The target is a SUKH-3 domain-containing protein from Actinomycetes.

Target sequence: MDLDVSSESRAALAAQGWTKDRSVDVSALIGRLEAVGFRVDDWMRGVLGSLVGIRVSPVNEDGVNFQNGDPFVVDPLAIGVRHFSEARELQDRFKVTFCPLGWWLCRSHVYFSTEGPVVASLPGVIWHVGSTLSEAIDMMLLGNRPLVRLLSEDGMESRDF

The binder is an antibody Fv with this starting sequence: VH: EVHLLESGGNLVQPGGSLRLSCAASGFIIRRRTISWVRQAPGKGLEWVSGVNFPLNRIDYADAVKGRFTITRDNSKNTLYLQMNSLRAEDTAIYYCAKDYDEGSPKSLGSWGQGTLVTVSS VL: DIQMTQSPSSLSASVGDRVTITCQASQDTRGYLAWYQQKPGKAPELRIYDATDLVTGVPSRFSGSGSGTDFTFTISSLQPEDIATYYCQQAKGVPLTFGPGTKVDIK

The two are predicted to dock like this:
Amino acid sequence: MDLDVSSESRAALAAQGWTKDRSVDVSALIGRLEAVGFRVDDWMRGVLGSLVGIRVSPVNEDGVNFQNGDPFVVDPLAIGVRHFSEARELQDRFKVTFCPLGWWLCRSHVYFSTEGPVVASLPGVIWHVGSTLSEAIDMMLLGNRPLVRLLSEDGMESRDF
Amino acid sequence: EVHLLESGGNLVQPGGSLRLSCAASGFIIRRRTISWVRQAPGKGLEWVSGVNFPLNRIDYADAVKGRFTITRDNSKNTLYLQMNSLRAEDTAIYYCAKDYDEGSPKSLGSWGQGTLVTVSS
Amino acid sequence: DIQMTQSPSSLSASVGDRVTITCQASQDTRGYLAWYQQKPGKAPELRIYDATDLVTGVPSRFSGSGSGTDFTFTISSLQPEDIATYYCQQAKGVPLTFGPGTKVDIK
Repeated sequence: MDLDVSSESRAALAAQGWTKDRSVDVSALIGRLEAVGFRVDDWMRGVLGSLVGIRVSPVNEDGVNFQNGDPFVVDPLAIGVRHFSEARELQDRFKVTFCPLGWWLCRSHVYFSTEGPVVASLPGVIWHVGSTLSEAIDMMLLGNRPLVRLLSEDGMESRDF
Repeated sequence: EVHLLESGGNLVQPGGSLRLSCAASGFIIRRRTISWVRQAPGKGLEWVSGVNFPLNRIDYADAVKGRFTITRDNSKNTLYLQMNSLRAEDTAIYYCAKDYDEGSPKSLGSWGQGTLVTVSS
Repeated sequence: DIQMTQSPSSLSASVGDRVTITCQASQDTRGYLAWYQQKPGKAPELRIYDATDLVTGVPSRFSGSGSGTDFTFTISSLQPEDIATYYCQQAKGVPLTFGPGTKVDIK
């Protein structure tokens, strides 16, 4: 699967063994996600097959938009199996079908969708990571935009996509 | 190796003030969620306050709101808890705690040894 | 605010016994629940995070289970070094809240 990411992001993924032809067998993994209640379409299967097991440190830990020393880790089972009620709340709120992807900043749970949006969920806050998967990967690896809060526990910010 | 060292606990009269310090080593304090948790003698654990990463939002328990203030000195890798208008019910061991690297930021993975605050006439 | 309860408040068991502690939250925690062990005179130590996951290096005799609002902490074979007070904690939102604790002793 070819990802429409920046050349800098592509280099960072490649340094961790990723190629456009990478395809890991994710059938057992998807079976476990579906048993919990996720719906994983063919495009989502392709994404997981390309990325599962990839771990990438941020390109710049002290960026002007925000500081991040936490890697992006593609491990959908680590978050999806236990936290399905979190995913259901996100799907109901944002009207998209989410699939778990892995972890990012502050061990947030990253969910992606065929509709495009990618969010990262923490207790008490939801980040907009990107409007497409490729935009979200660039965000997570490069920190190229300010963090956008979609929801905060203090109730000060709330917005739709 | 991750370490947290609290200091500044003392005997103080009601209405008095203290400043607690939490010196961190083995990690960069501005890049983690840090909490203050207290334990009154013979009692359970009570969360007091914390600073969240990456938003740097500071939250306080209702019992201490308006009296306690967190500050952070990143150059010294140290978090402070300024405690004013102290009351007898503030008597406790005060711990600082760092999030857990592999869990949610509100799980408290590393703890200091605590510093004792006694508020007594 | 999410209120936390634990049961029992204390227990005594023999070395090798299975020990079970329960914890209830007043609201759905979305799987964000932690268990701490506090030995006498020591700081608490995280043993379980996200309801079921063992902290690296924690012995496999410790386990956590449950979801939503109802959680269980189990020691499959109690050892002398497990004498402690155990606390659950919801990690879903501020204020963070702890259960009242369960004191575990050896007979």

The site includes a helix bearing Glu86 and Glu89, nonpolar side chains such as Cys106, Leu122, Pro123 and Trp127, and several charged loop residues. Antibody residues are labelled VH or VL, and unlabelled residues belong to the target. Numbering is sequential along each chain. All structures and effects on binding come from calculation rather than experiment.

## Mutant 1: VH R32K, VL D28F and VL Y32K

In the starting design, VH Arg32 forms a salt bridge with Asp70, and VL Asp28 lies near the like-charged Glu89. VL Tyr32 rests against His83, Glu86, His109 and Pro123, hydrogen bonding to Glu86 and His109. With all three replaced, predicted binding is much weaker. No reliable pose emerges, so the loss of the well-connected tyrosine is only a plausible cause.

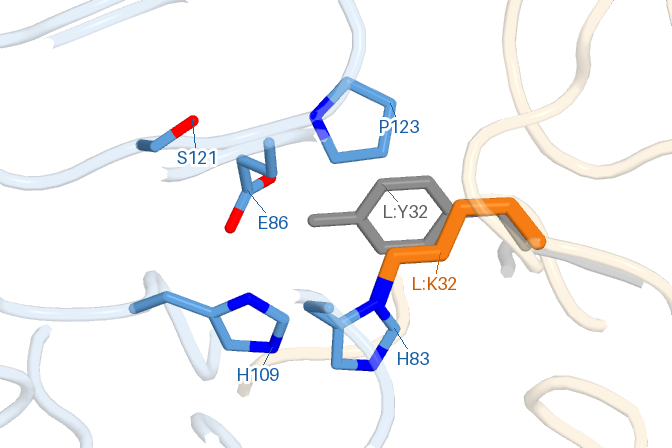
VL Y32K is overlaid on the earlier pose near His83, Glu86 and His109, with the old side chain gray, the new one orange and target residues blue. Dashes in these pictures mark polar contacts in a single prediction; the description keeps to bonds found in a majority of the models.

## Mutant 2: VL D50W

VL Asp50, in CDR-L2, lies against His83. The tryptophan mutant is predicted to bind more weakly. Its placement is uncertain, but the indole may be too bulky here.

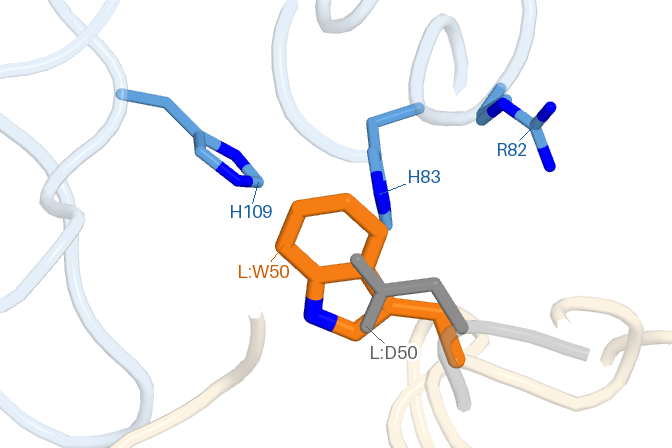
VL D50W is shown with Arg82, His83 and His109.

## Mutant 3: VH D99E

VH Asp99, in CDR-H3, has no consistent target partner. Glutamate is favored by the calculation, and this mutant becomes the current lead. VH Glu99 forms a salt bridge with Arg107, probably because the extra methylene brings its carboxylate within reach. Elsewhere, VH Phe53 meets Gln67 and VH Leu55 leaves Trp127.

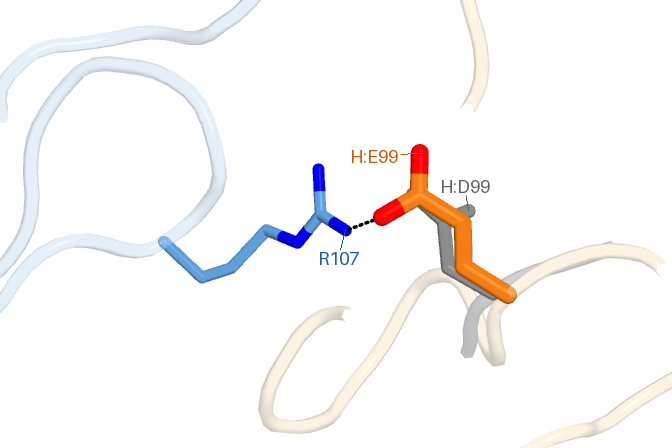
VH D99E is shown with Arg107.

## Mutant 4: VH R31Y, VL R30K and VL A91W

VH Arg31 pairs with Asp62, VL Arg30 pairs with Glu89, and VL Ala91 grazes Pro123. The triple mutant is a far poorer predicted binder. It cannot be placed with confidence, although removing a salt bridge while adding two large aromatic groups could spoil the fit.

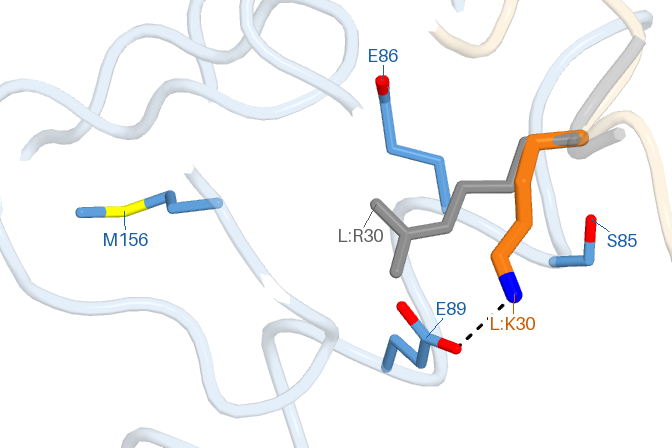
VL R30K appears beside Ser85, Glu86 and Glu89.

## Mutant 5: VL R30H

Besides its salt bridge, VL Arg30 of CDR-L1 packs against Glu86 and Glu89 and makes a backbone hydrogen bond to His83. With histidine here, the Fv is predicted to bind much more tightly and becomes the current lead. The salt bridge goes, but the backbone bond stays and packing extends to Ser85. VH Pro54 trades Leu105 for Leu122, and VH Leu55 gains Val125. A compact ring apparently suits this helix better than a long, flexible cation.

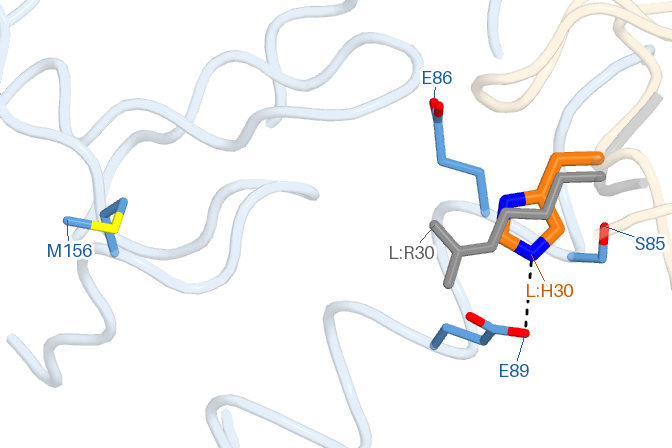
VL R30H appears beside Ser85, Glu86 and Glu89.

## Mutant 6: VH S104N

VH Ser104, in CDR-H3, sits against Pro123. Asparagine is disfavored by the calculation. It touches the same proline, so the contacts leave the result unexplained.

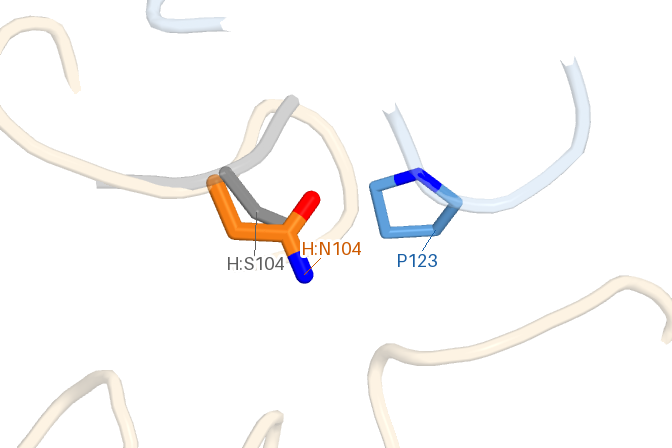
VH S104N is shown with Pro123.

## Mutant 7: VH L55G

VH Leu55, in CDR-H2, contacts Val125, Arg149 and Glu153, with a backbone hydrogen bond to Arg149. Removing its side chain makes predicted binding weaker. Glycine merely brushes Arg159, and the links from VH Pro54 to Leu122 and VH Tyr100 to Arg107 disappear. Leucine probably both fills space and steadies the loop.

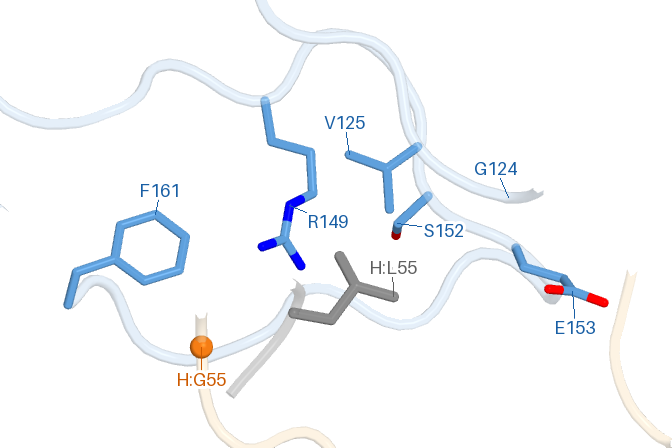
VH L55G is shown with Val125, Arg149 and Glu153.

## Mutant 8: VH R30K, VH P105A and VL D28Y

VH Arg30 pairs with Asp62 and hydrogen bonds to Gln67, VH Pro105 rests on Leu122, and VL Asp28 hydrogen bonds to Ser85. The mutant is predicted to bind far worse. In a shifted pose, the lysine only skims the old partners, the alanine grazes Cys106, and the tyrosine packs against Ser85. CDR-H2 also rearranges its nonpolar contacts. Several losses may contribute, but none is isolated.

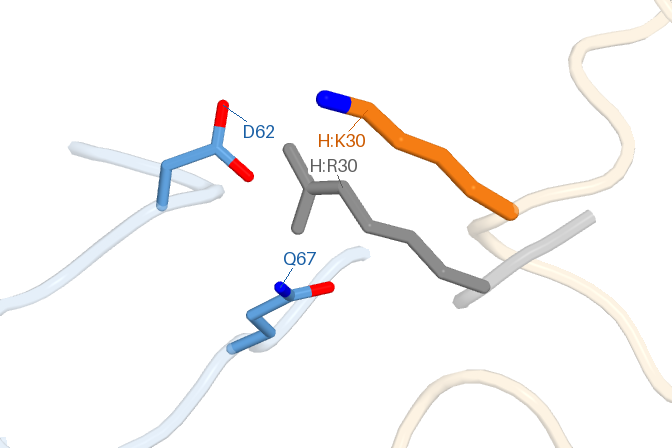
VH R30K appears with Asp62 and Gln67.

## Mutant 9: VH R31K, VH K106R and VL T52A

VH Arg31 pairs with Glu61 and Asp62, VH Lys106 lies on Pro123 and hydrogen bonds to its backbone, and VL Thr52 scarcely reaches Arg82. The combination is a better predicted binder and becomes the current lead. VH Lys31 keeps Asp62 and packs against Gln67, VH Arg106 stays on Pro123 and adds a salt bridge to Glu153, and VL Ala52 settles against Arg82. The new charge pair may help, although the credit cannot be divided.

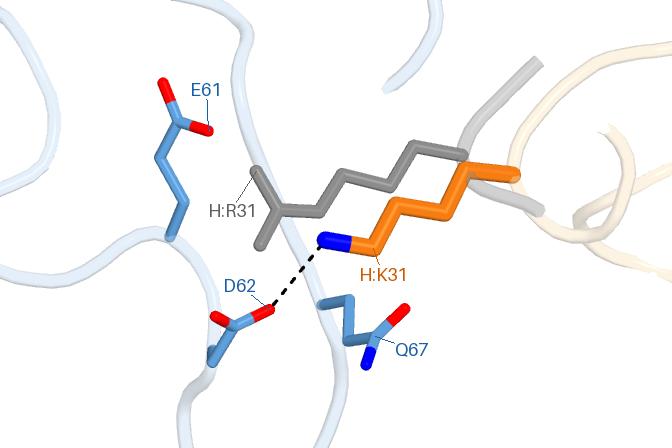
VH R31K is shown with Glu61, Asp62 and Gln67.

## Mutant 10: VH R30K

In the current lead, VH Arg30 of CDR-H1 makes only glancing contact with Gln67. Lysine leaves predicted binding about the same, and the mutation is not kept. It touches Gln67 just as lightly, suggesting that either cation serves.

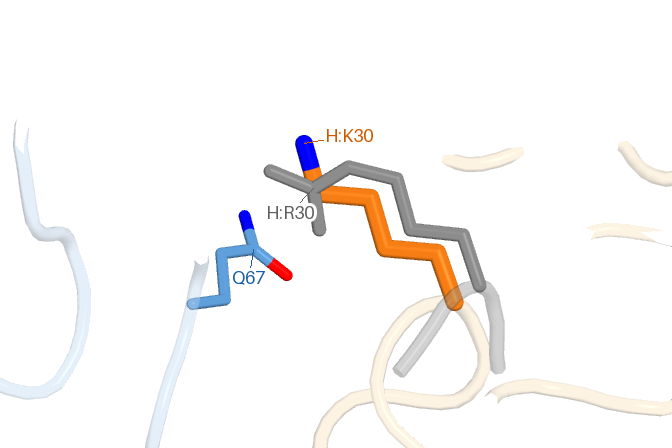
VH R30K appears beside Gln67.

## Mutant 11: VH R57P

VH Arg57, in CDR-H2, forms a salt bridge with Glu153. Proline is strongly disfavored by the calculation. The pose shifts, the proline only grazes Arg149, and VH Leu55 loses Val125 and its backbone bond to Arg149. Beyond removing a charge, proline restricts the backbone and may distort the loop.

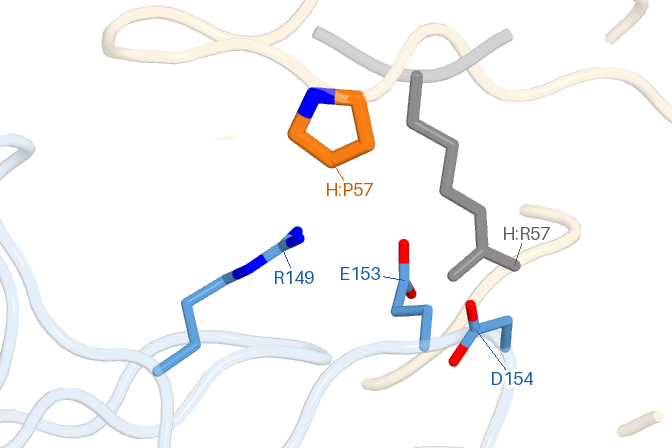
VH R57P is shown with Arg149, Glu153 and Asp154.

## Mutant 12: VH L55G

VH Leu55 still contacts Val125 and bonds to Arg149 in the current lead. In this background too, the glycine mutant is predicted to bind worse. Only faint contacts with Arg149, Ser158, Asp160 and Phe161 appear, supporting a need for nonpolar bulk here.

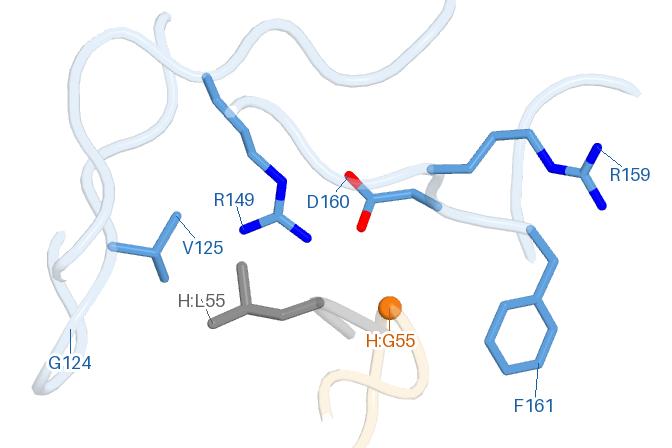
VH L55G appears with Val125, Arg149, Asp160 and Phe161.

## Mutant 13: VH R106N, VL Y32L and VL A91Q

VH Arg106 engages Pro123 and Glu153, VL Tyr32 hydrogen bonds to Glu86 and His109, and VL Ala91 brushes Pro123. Predicted binding is weaker after the three mutations. The leucine retains only His83, while the asparagine and glutamine hardly touch Pro123. The lost salt bridge and tyrosine contacts probably outweigh a new hydrogen bond from VH Ser104 to His109.

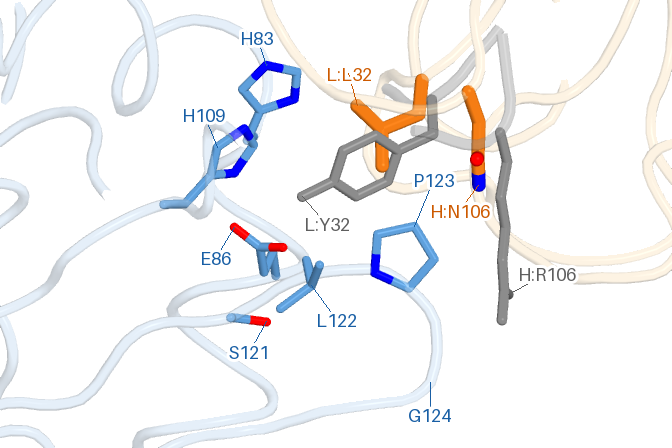
VL Y32L and VH R106N are shown with His83, Glu86, His109 and Pro123.

## Mutant 14: VH R57S, VH D101T and VL K92H

VH Arg57 pairs with Glu153, VH Asp101 makes a backbone hydrogen bond to Arg107, and VL Lys92 skims Pro123, Gly124 and Glu153. The mutant is predicted to bind about as well, so the current lead stands. Threonine and histidine preserve their predecessors' contacts, whereas serine finds no steady partner.

VH Leu55 loses the same contacts as in mutant 11. Unless other changes compensate here, the penalty for VH R57P probably owes more to proline's geometry than to those losses or the missing salt bridge.

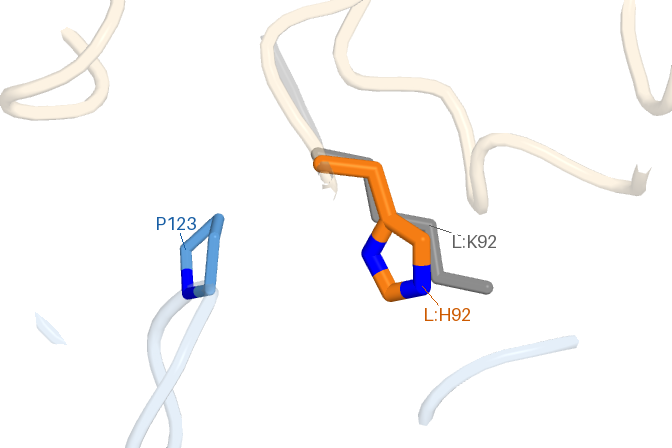
VL K92H appears beside Pro123.

## Mutant 15: VH P54A

VH Pro54, in CDR-H2, nestles among Cys106, Leu122 and Trp127. Alanine gives a poorer predicted binder. The Fv shifts, leaving the alanine in slight contact with Gln67 and breaking both salt bridges to Glu153. The proline ring likely seats the loop on this nonpolar patch.

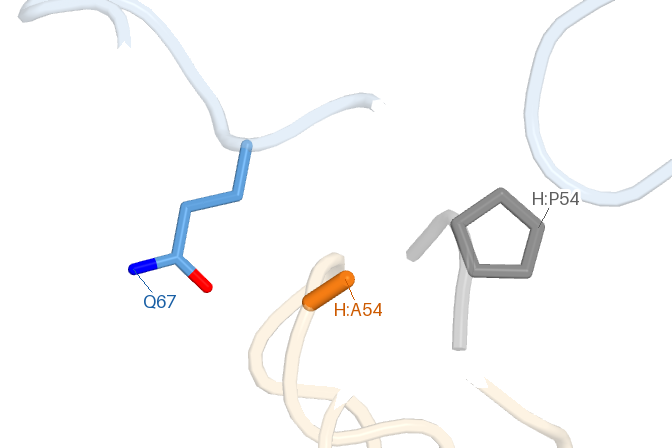
VH P54A is shown with Gln67, with the earlier binder overlaid on the new pose.

## Mutant 16: VH R106V

VH Arg106, in CDR-H3, lies along Pro123 and pairs with Glu153. The valine mutant is predicted to bind more weakly. In an altered pose, valine scarcely reaches Pro123 and VH Leu55 loses its bond to Arg149. A short, neutral side chain apparently cannot serve both of arginine's partners.

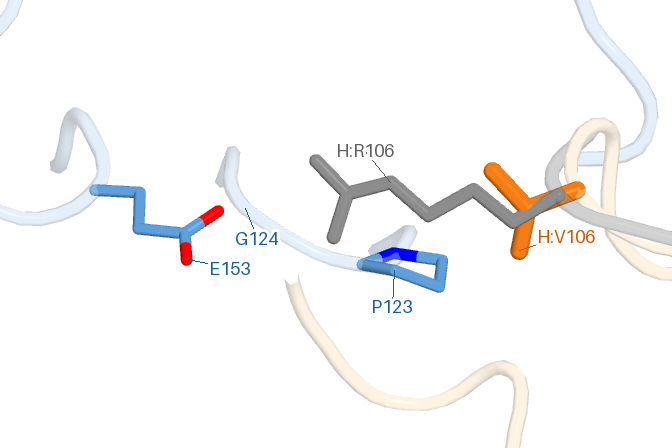
VH R106V is shown with Pro123, Gly124 and Glu153.

## What the predictions favor

The best design overall is mutant 9, which carries VH R31K, D99E and K106R with VL R30H and T52A. It has a confidently modelled interface and is predicted to bind much more tightly than the starting Fv.

Final sequence: VH: EVHLLESGGNLVQPGGSLRLSCAASGFIIRKRTISWVRQAPGKGLEWVSGVNFPLNRIDYADAVKGRFTITRDNSKNTLYLQMNSLRAEDTAIYYCAKEYDEGSPRSLGSWGQGTLVTVSS VL: DIQMTQSPSSLSASVGDRVTITCQASQDTHGYLAWYQQKPGKAPELRIYDAADLVTGVPSRFSGSGSGTDFTFTISSLQPEDIATYYCQQAKGVPLTFGPGTKVDIK

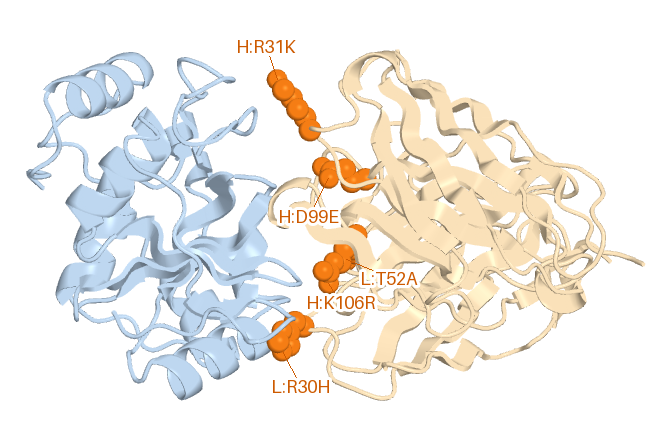
The final complex shows the target in pale blue, the binder in pale orange and the mutated side chains as orange spheres.

Against the target helix, the predictions favor rings: histidine at VL 30, the largest single-mutation gain, and probably tyrosine at VL 32, which is tested only in combinations. The nonpolar surface favors proline at VH 54 and leucine at VH 55, with VH Phe53 and VH Pro105 adding packing. Charged partners favor long, complementary side chains, namely glutamate at VH 99 for Arg107 and arginine at VH 106 for Glu153. VH Lys31 and VL Asp53 supply further salt bridges to Asp62 and Arg82.

The calculations argue against trimming VH 54, 55 or 106, and against proline at VH 57, asparagine at VH 104 or tryptophan at VL 50.